A tryptophan, set on a helix between a glutamate and an aspartate, was the most distinctive residue of this site on the carrier domain of VdtX, a highly reducing polyketide synthase from Byssochlamys spectabilis. The binder was an antibody Fv. Nothing was tested at the bench: all structures and binding outcomes were computed.

Target sequence: PSATQFVSLEIARWVFDLLMKPVDDDSEIDLSRSLVDVGLDSLAAVEMRSWLKSSLGLDISVLEIMASPSLAAMGEHVIREL

Starting design: VH: QVQLVQSGAEVKKPGASVKVSCKASGYTFTSYKIEWVRQAPRQGLEWMGEIIPIPDFTRLNQKFKDRVTMTRDTSTSTVYMELSSLRSEDTAVYYCARSTLIRPADYWGQGTLVTVSS VL: DIVMTQTPLSLSVTPGQPASISCRSSQSLQQLRFKIRLYWYLHKPGQPPQLLIYEVSNRFSGVPDRFSGSGSGTDFTLKISRVEAEDVGVYYCMQGFQIPRTFGGGTKVEIK

The two are predicted to dock like this:
């Protein structure tokens, strides 16, 4: 659960940094929102795939990234693949 | 208020080991990673590695890989860095620092002086 | 490992005058759309290092607006528009592009 939360938060931080909406406080992040809902488009998903590969050694497809129902679900997916 | 409090100074002989603690408070401990950085006398800052709040997940500077172990204890919000087979060139101040992807080492501990002398 | 080279090694500055510190990386830190992971830290005497600038140009919380960062590729600059007594210390750049993360050699800033 804490590992999933950490990964979900890092994904959220990455997305908000890309969208130029920096977040300093974890309480501002709603992990129930989907990646598309927070503003991730398919081009940004390509960049996220590359980031996950370089940072964690995971190759999660763009389709899988775009299909995640929430930031929390994305974090669970990442933890399963580790 | 984010705070990282490290264990006190240590004097060690060559060949011994040292374990430095770093206790975190003022934030959600499991939402951030911890990095370790050292500074030898009259030298710059040297990154040693990081421990991520995922079980058994560390990324280490290859220079130290065989001599450094990093662990954490979530129940006490504490991270440990152990350096073994100490040499005189390991004399340094060792810092822990809190990190995320976009703001690495945003808050630092006060530092722990480790002196290795024969 | 990415080597980070800072110049000058030291600066002696009259209070109120500007200062400029250069940091060069041995390889490009440029990414496609991703932010450039170049950071600046200040190590004041008797204190731990503190984060000043993250991702090239963003000031960290509480950092005065007289500090500014810029650069791209391999060349990065920290500027202090008006140096004050509290700015004394050693400034380090750091790349977060790859592990091991590496720091520049430092630039000592003093008041004359």
């Amino acid at each position: 659960p804490s590992a999933t939360q950490f990964v979900s938060l890092e994904i959220a931080r990455w997305v908000f940094d890309l969208l130029m909406k920096p977040v300093d406080d974890d309480s501002e992040i709603d992990l129930s929102r989907s990646l598309v809902d927070v503003g991730l488009d398919s081009l940004a998903a390509v960049e996220m795939r590359s980031w996950l590969k370089s940072s964690l050694g995971l190759d999660i497809s763009v389709l899988e990234i775009m299909a995640s129902p929430s930031l929390a679900a994305m974090g669970e997916h990442v933890i399963r693949e580790l | 208020q984010v705070q990282l409090v490290q264990s006190g100074a240590e004097v060690k002989k060559p060949g011994a080991s040292v374990k430095v603690s770093c206790k975190a408070s003022g934030y959600t401990f499991t939402s951030y990673k911890i990095e370790w950085v050292r500074q030898a006398p009259r030298q710059g800052l040297e990154w040693m590695g990081e421990i991520i709040p995922i079980p058994d997940f560390t990324r280490l500077n290859q220079k130290f890989k065989d001599r450094v172990t990093m662990t954490r204890d979530t129940s006490t919000s504490t991270v440990y860095m152990e350096l073994s087979s100490l040499r005189s060139e390991d004399t340094a101040v060792y810092y822990c620092a809190r990190s995320t992807l976009i703001r690495p080492a945003d808050y630092w501990g006060q530092g722990t002086l480790v002196t290795v002398s024969s | 490992d990415i080597v980070m080279t800072q110049t000058p090694l030291s600066l002696s500055v009259t209070p109120g005058q500007p200062a400029s510190i250069s940091c060069r990386s041995s390889q490009s830190l440029q990414q496609l759309r991703f932010k450039i992971r170049l950071y600046w830290y200040l190590h004041k005497p008797g204190q731990p290092p503190q984060l000043l600038i993250y991702e090239v140009s963003n000031r960290f919380s509480g950092v005065p607006d007289r500090f500014s960062g810029s650069g791209s590729g391999t060349d990065f600059t920290l500027k202090i528009s008006r140096v004050e007594a509290e700015d004394v210390g050693v400034y380090y750049c750091m790349q977060g592009f790859q592990i091991p993360r590496t720091f520049g050699g430092g630039t000592k800033v003093e008041i004359k």

Numbering ran sequentially along each chain rather than by an antibody scheme. Each design was made from the current lead, initially the starting design.

## Design 1: CDR-H1 and CDR-H3

In predicted binding, heavy-chain Tyr32→Leu with Thr100→Asn was neither a gain nor a loss against the current lead. Leucine, like tyrosine, only grazed target Phe6 and Arg13, and asparagine rested against target Arg13 as threonine had. Neither edit was kept.

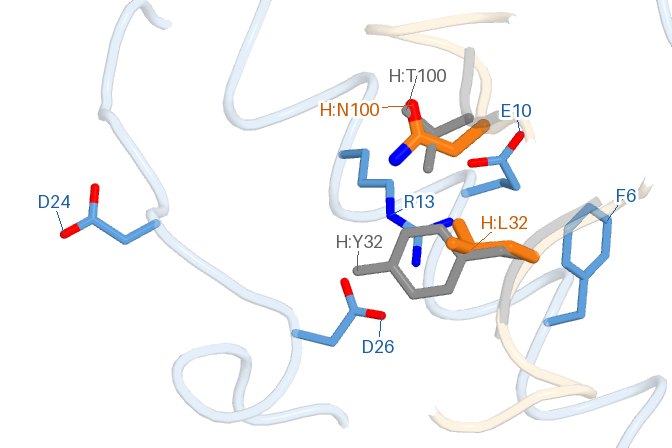
Heavy-chain Tyr32→Leu and Thr100→Asn, with old side chains gray, new ones orange, and target residues including Phe6 and Arg13 blue. Throughout, dashed lines are the polar contacts of just the one model drawn; the text counts only contacts that most of the models share.

## Design 2: CDR-H1 and CDR-H2

Heavy-chain Lys33→Leu and Arg59→Thr had a neutral influence on modelled binding and were dropped. Packing against target Phe6 loosened, and the hydrogen bond to the target Ser55 backbone disappeared. The pose shifted, trading other contacts and bringing heavy-chain Leu101 onto target Leu56 and heavy-chain Ile102 onto target Trp14, which may have compensated.

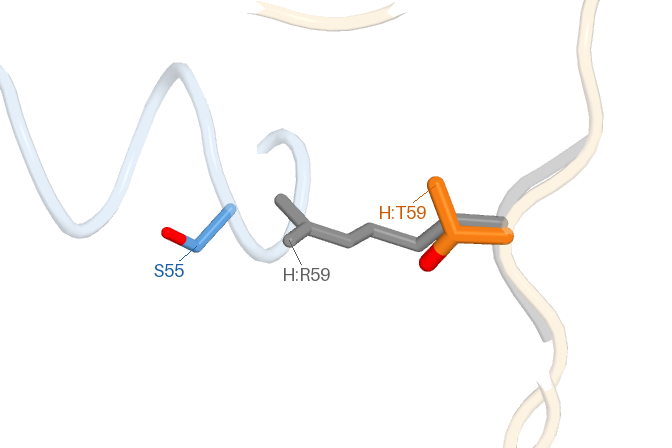
Heavy-chain Arg59→Thr beside target Ser55, with the old binder laid onto the new pose.

## Design 3: CDR-L1

Light-chain Arg33→His and Lys35→Tyr did not appreciably alter predicted binding and were not kept. Salt bridges to target Glu47 and Asp17 were lost, while the tyrosine lay against target Asp17 and Met20. Either those charge pairs contributed little, or the new packing offset their loss.

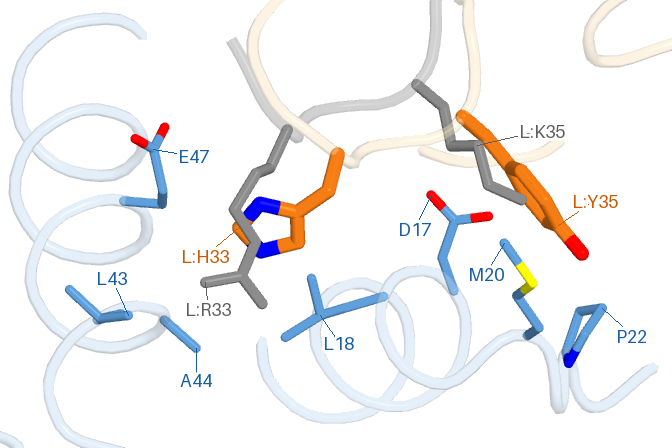
Light-chain Arg33→His and Lys35→Tyr near target Asp17, Met20, Leu43 and Glu47.

## Design 4: heavy-chain position 32

With heavy-chain Tyr32→Asn, the binder ranked below the current lead in predicted binding and was set aside. It had no reliable pose, and the tyrosine's faint contacts with target Phe6, Arg13 and Asp26 did not explain the loss. Since leucine had been tolerated, a large, mostly nonpolar side chain may have supported the loop itself.

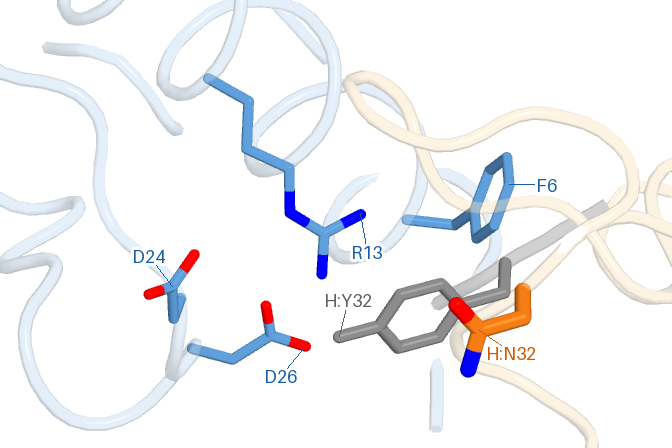
Heavy-chain Tyr32→Asn near target Phe6, Arg13 and Asp26.

## Design 5: two asparagines

For heavy-chain Arg59→Asn with Ile102→Asn, predicted affinity was greatly improved, and this design became the current lead. Heavy-chain Asn59 preserved the hydrogen bond to the target Ser55 backbone. Where isoleucine had leaned on target Asp17, heavy-chain Asn102 hydrogen-bonded to the side chain and backbone of target Glu10 and packed against target Trp14.

A polar amide plausibly suited this acidic stretch better than a hydrocarbon. However, neither edit was tried alone, and the pose also shifted, drawing heavy-chain Pro55 onto target Ala3 and Ile79 while CDR-H1 lost contacts.

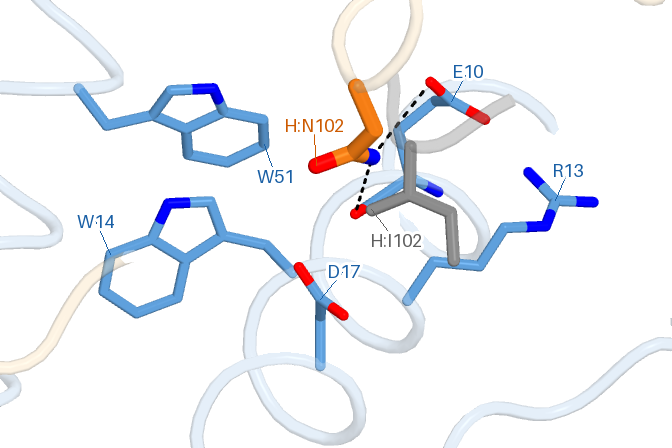
Heavy-chain Ile102→Asn among target Glu10, Trp14 and Asp17.

## Design 6: heavy-chain position 100

Edited by heavy-chain Thr100→Arg, the binder was expected to bind far less strongly, so the current lead stood. Threonine had hydrogen-bonded to target Glu10, whereas the arginine variant could not be placed with confidence. The long side chain may have been hard to accommodate in this version of the interface.

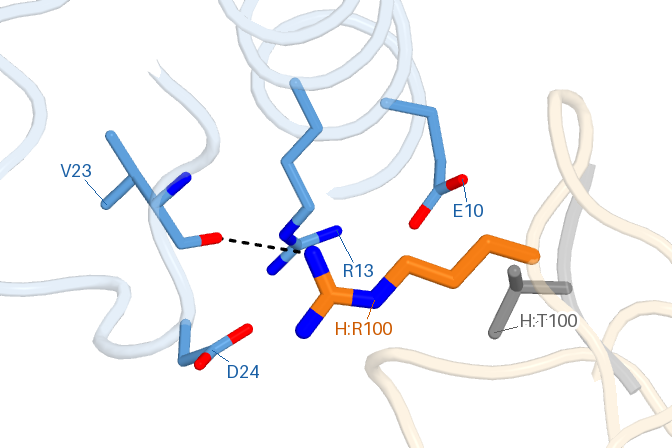
Heavy-chain Thr100→Arg near target Glu10, Arg13 and Asp24.

## Design 7: two arginines

Heavy-chain Thr100→Arg with light-chain Lys35→Arg was a large step backward in computed binding and was discarded. The threonine had bonded to target Glu10, and the lysine had only brushed target Asp17. Again no dependable pose emerged, so the second arginine offered no apparent rescue.

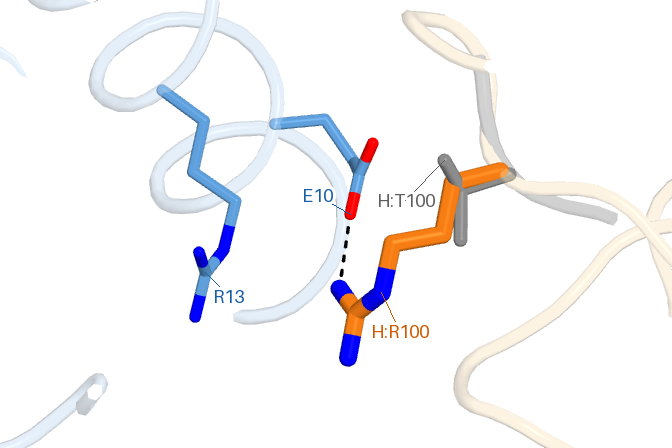
Heavy-chain Thr100→Arg beside target Glu10 and Arg13.

## Design 8: CDR-H2 and CDR-H3

Heavy-chain Asn59→Gly and Leu101→Asp strongly disfavored predicted binding and were not kept. The asparagine had bonded to the target Ser55 backbone. The leucine had nestled against target Phe6, Glu10 and Leu56, its backbone bonding to Glu10 and Trp51. A charge in that largely greasy spot was probably costly, but without a trustworthy pose or separate edits, glycine could not be excluded as a cause.

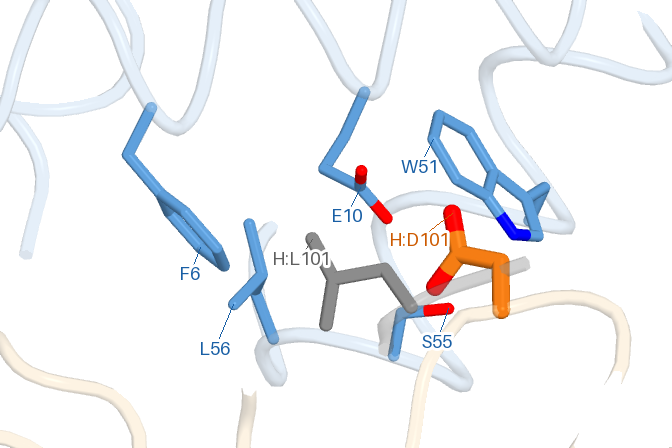
Heavy-chain Leu101→Asp, laid onto the earlier design's pose, among target Phe6, Glu10, Trp51 and Leu56.

## Design 9: CDR-H3 and CDR-L3

Heavy-chain Asn102→Arg with light-chain Gln98→Thr sharply reduced modelled binding, leaving the current lead in place. The pose became uncertain. Because the asparagine had engaged target Glu10 and Trp14 while the glutamine scarcely reached target Ser54, the heavy-chain edit seemed the likelier cause.

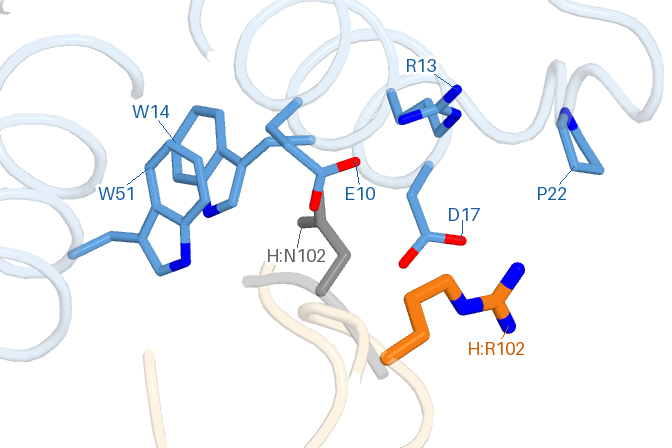
Heavy-chain Asn102→Arg, laid onto the earlier design's pose, near target Glu10, Arg13, Trp14 and Asp17.

## Design 10: CDR-H3 and CDR-L1

With heavy-chain Thr100→Arg and light-chain Phe34→Ala, the binder ranked far above the current lead in predicted binding and replaced it. Arginine exchanged threonine's hydrogen bond to target Glu10 for a salt bridge and lay against target Arg13 despite their like charges. Alanine gave up target Leu18, stayed against Trp14 and Glu47, and added a backbone hydrogen bond to Glu47. Heavy-chain Asn102 now bonded to target Asp17 and met Trp51.

Only the alanine separated this design from design 6, so it made the difference when the arginine was present. Removing the ring may have let both loops settle in a way that accommodated the arginine. Alanine alone was never tried.

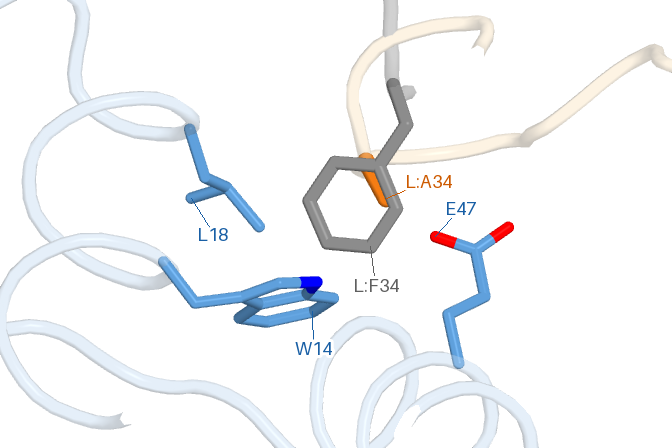
Light-chain Phe34→Ala beside target Trp14, Leu18 and Glu47.

## Design 11: heavy-chain position 55

Predicted affinity for heavy-chain Pro55→Leu was improved, and the edit joined the current lead. Proline had touched target Ile79 and Leu82. Leucine covered target Ala3, Phe6, Val7 and Leu82, and neighboring heavy-chain Ile54 also gained contact with target Phe6. The longer nonpolar side chain probably filled this hydrophobic patch more fully.

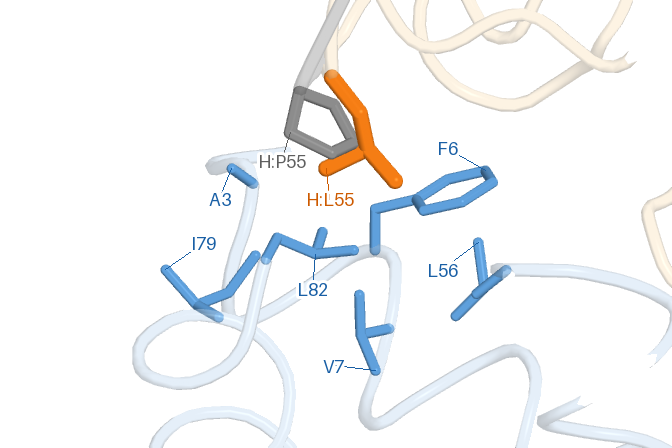
Heavy-chain Pro55→Leu among target Ala3, Phe6, Val7, Ile79 and Leu82.

## Design 12: heavy-chain positions 31 and 55

After heavy-chain Ser31→Ala and Leu55→Pro, the binder was expected to bind less strongly, and neither edit was retained. Alanine, like serine, only skimmed the target. Proline returned to target Ile79 and Leu82, giving up Ala3, Phe6 and Val7. This reversal of design 11 probably accounted for the loss.

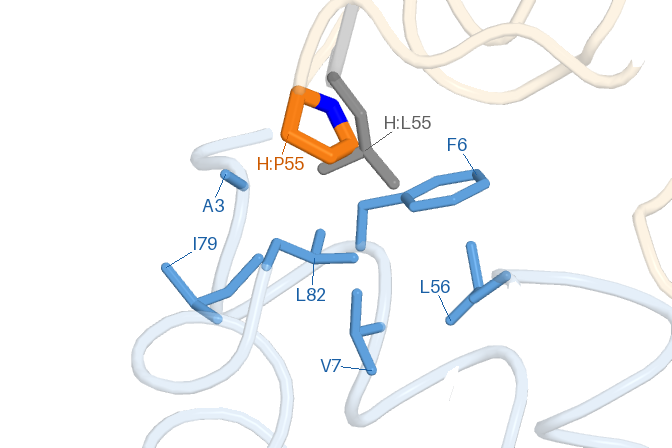
Heavy-chain Leu55→Pro near target Phe6, Val7, Ile79 and Leu82.

## Design 13: two aromatic side chains

Heavy-chain Asn102→Tyr with light-chain Gln98→His was neither an advance nor a setback in computed binding, and the current lead stayed. Tyrosine lay against target Arg13, Asp17 and Trp51 but lacked asparagine's hydrogen bond to Asp17. Histidine lost glutamine's marginal contact with target Ser54. A new salt bridge from light-chain Arg37 to target Asp17 may have evened the balance.

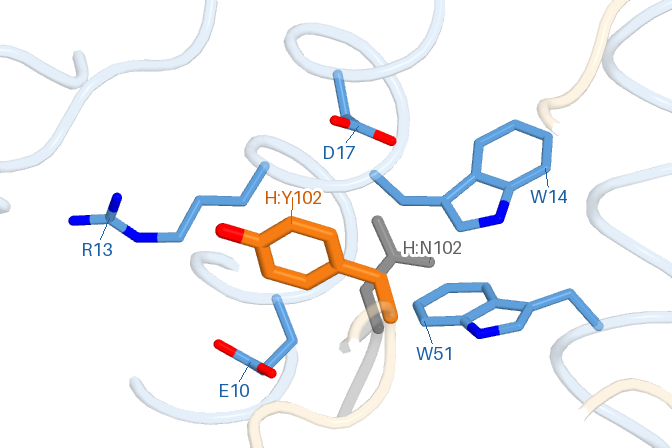
Heavy-chain Asn102→Tyr among target Arg13, Trp14, Asp17 and Trp51.

## Design 14: heavy-chain position 28

Heavy-chain Thr28→Phe had a neutral influence on predicted binding and was left out. Threonine had hardly reached target Pro1, and phenylalanine found no lasting contact, suggesting that this peripheral position offered a ring nothing to grip.

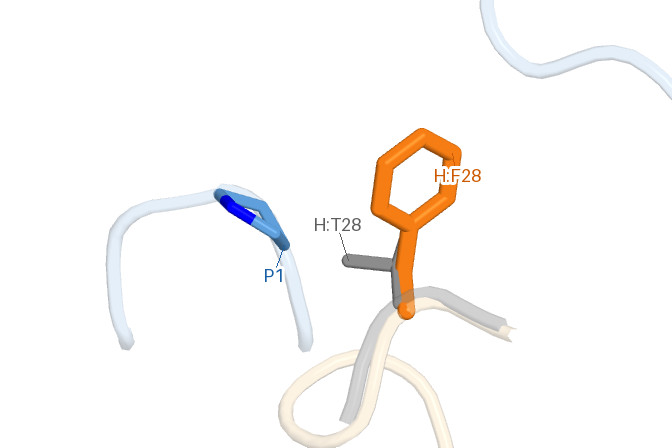
Heavy-chain Thr28→Phe near target Pro1.

## Design 15: heavy-chain position 102

Heavy-chain Asn102→Ser left modelled binding about the same and was not adopted. Serine stayed against target Trp51 but lost the Trp14 contact and the Asp17 hydrogen bond. Bonds from light-chain Phe97 and Arg101 to target Ser54 also vanished, so none of these contacts appeared essential here.

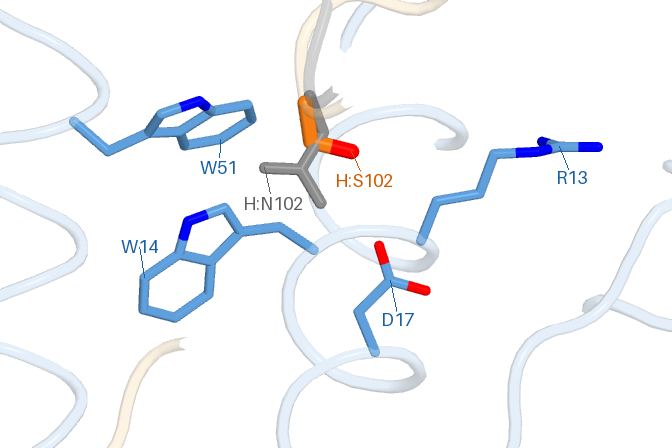
Heavy-chain Asn102→Ser beside target Trp14, Asp17 and Trp51.

## Design 16: arginine and leucine

With heavy-chain Asn102→Arg and light-chain Ala34→Leu, the binder fell far below the current lead in predicted binding and was discarded. Arginine formed a salt bridge with target Asp17 but left Trp14 and Trp51, while leucine kept alanine's contacts and added target Leu18. Heavy-chain Leu101 lost its backbone bond to target Glu10. The larger side chains may have displaced CDR-H3, although their effects could not be separated.

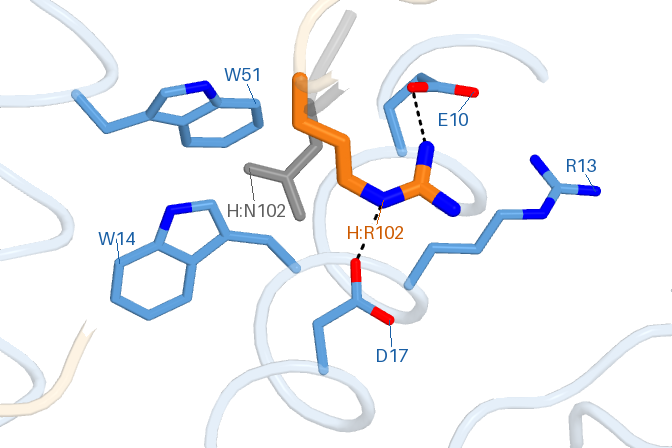
Heavy-chain Asn102→Arg among target Glu10, Trp14, Asp17 and Trp51.

## Design 17: CDR-H1 and CDR-L3

For heavy-chain Ser31→Ile with light-chain Arg101→Thr, predicted affinity was compromised, and the current lead stood. Isoleucine pressed on target Pro1 and Phe6, which serine had only grazed, but threonine lost arginine's hydrogen bond to target Ser54. Other contacts with target Ser54, Ser55 and Asp17 went too. Design 15 had shed similar bonds without penalty, so the contacts did not fully explain this result.

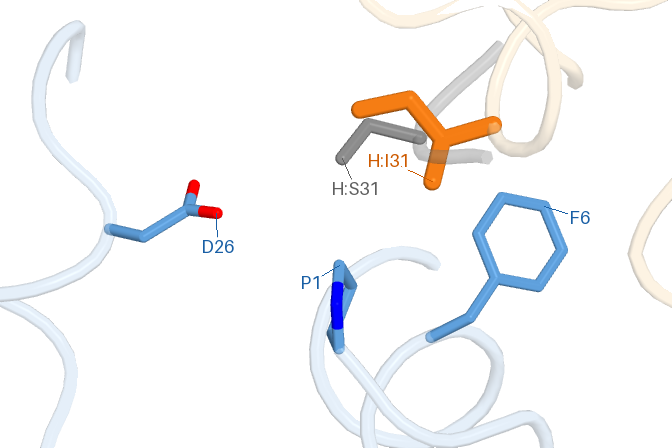
Heavy-chain Ser31→Ile near target Pro1, Phe6 and Asp26.

## What the predictions favored

Design 11 was the best overall, far ahead of the start in predicted binding and with a confidently modelled interface. It carried heavy-chain Pro55→Leu, Arg59→Asn, Thr100→Arg and Ile102→Asn, plus light-chain Phe34→Ala.

Final design: VH: QVQLVQSGAEVKKPGASVKVSCKASGYTFTSYKIEWVRQAPRQGLEWMGEIIPILDFTNLNQKFKDRVTMTRDTSTSTVYMELSSLRSEDTAVYYCARSRLNRPADYWGQGTLVTVSS VL: DIVMTQTPLSLSVTPGQPASISCRSSQSLQQLRAKIRLYWYLHKPGQPPQLLIYEVSNRFSGVPDRFSGSGSGTDFTLKISRVEAEDVGVYYCMQGFQIPRTFGGGTKVEIK

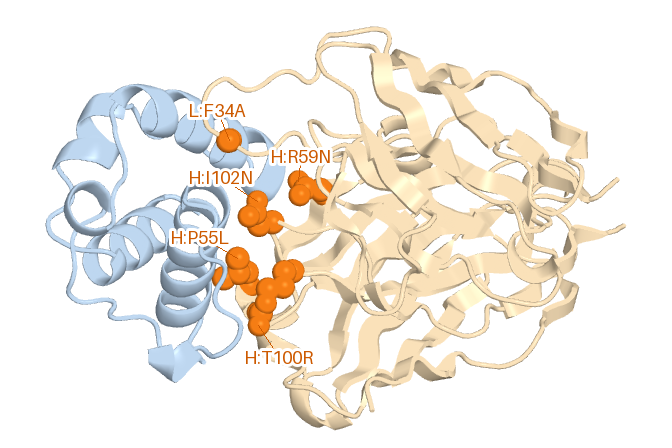
The whole final complex, with the target pale blue, the binder pale orange and side chains that differ from the start as orange spheres.

The predictions favored nonpolar side chains over the target's hydrophobic patch around Phe6 and Leu82, supplied by heavy-chain Ile52, Ile54, Leu55 and Phe57, with heavy-chain Leu101 against target Trp51. Acidic target Glu10 and Asp17 were paired with heavy-chain Arg100 and Arg103, although Arg100 was favored only alongside the small light-chain Ala34 next to target Trp14. Heavy-chain position 102 suited an uncharged residue with a polar group, with asparagine, serine and tyrosine faring alike. Heavy-chain Asn59 bonded to target Ser55, and the CDR-L1 backbone held target Glu47.

The predictions disfavored asparagine at heavy-chain position 32 and proline at 55. On the evidence of paired edits only, they also argued against aspartate at heavy-chain position 101, arginine at heavy-chain position 102, renewed bulk at light-chain position 34 and removal of light-chain Arg101.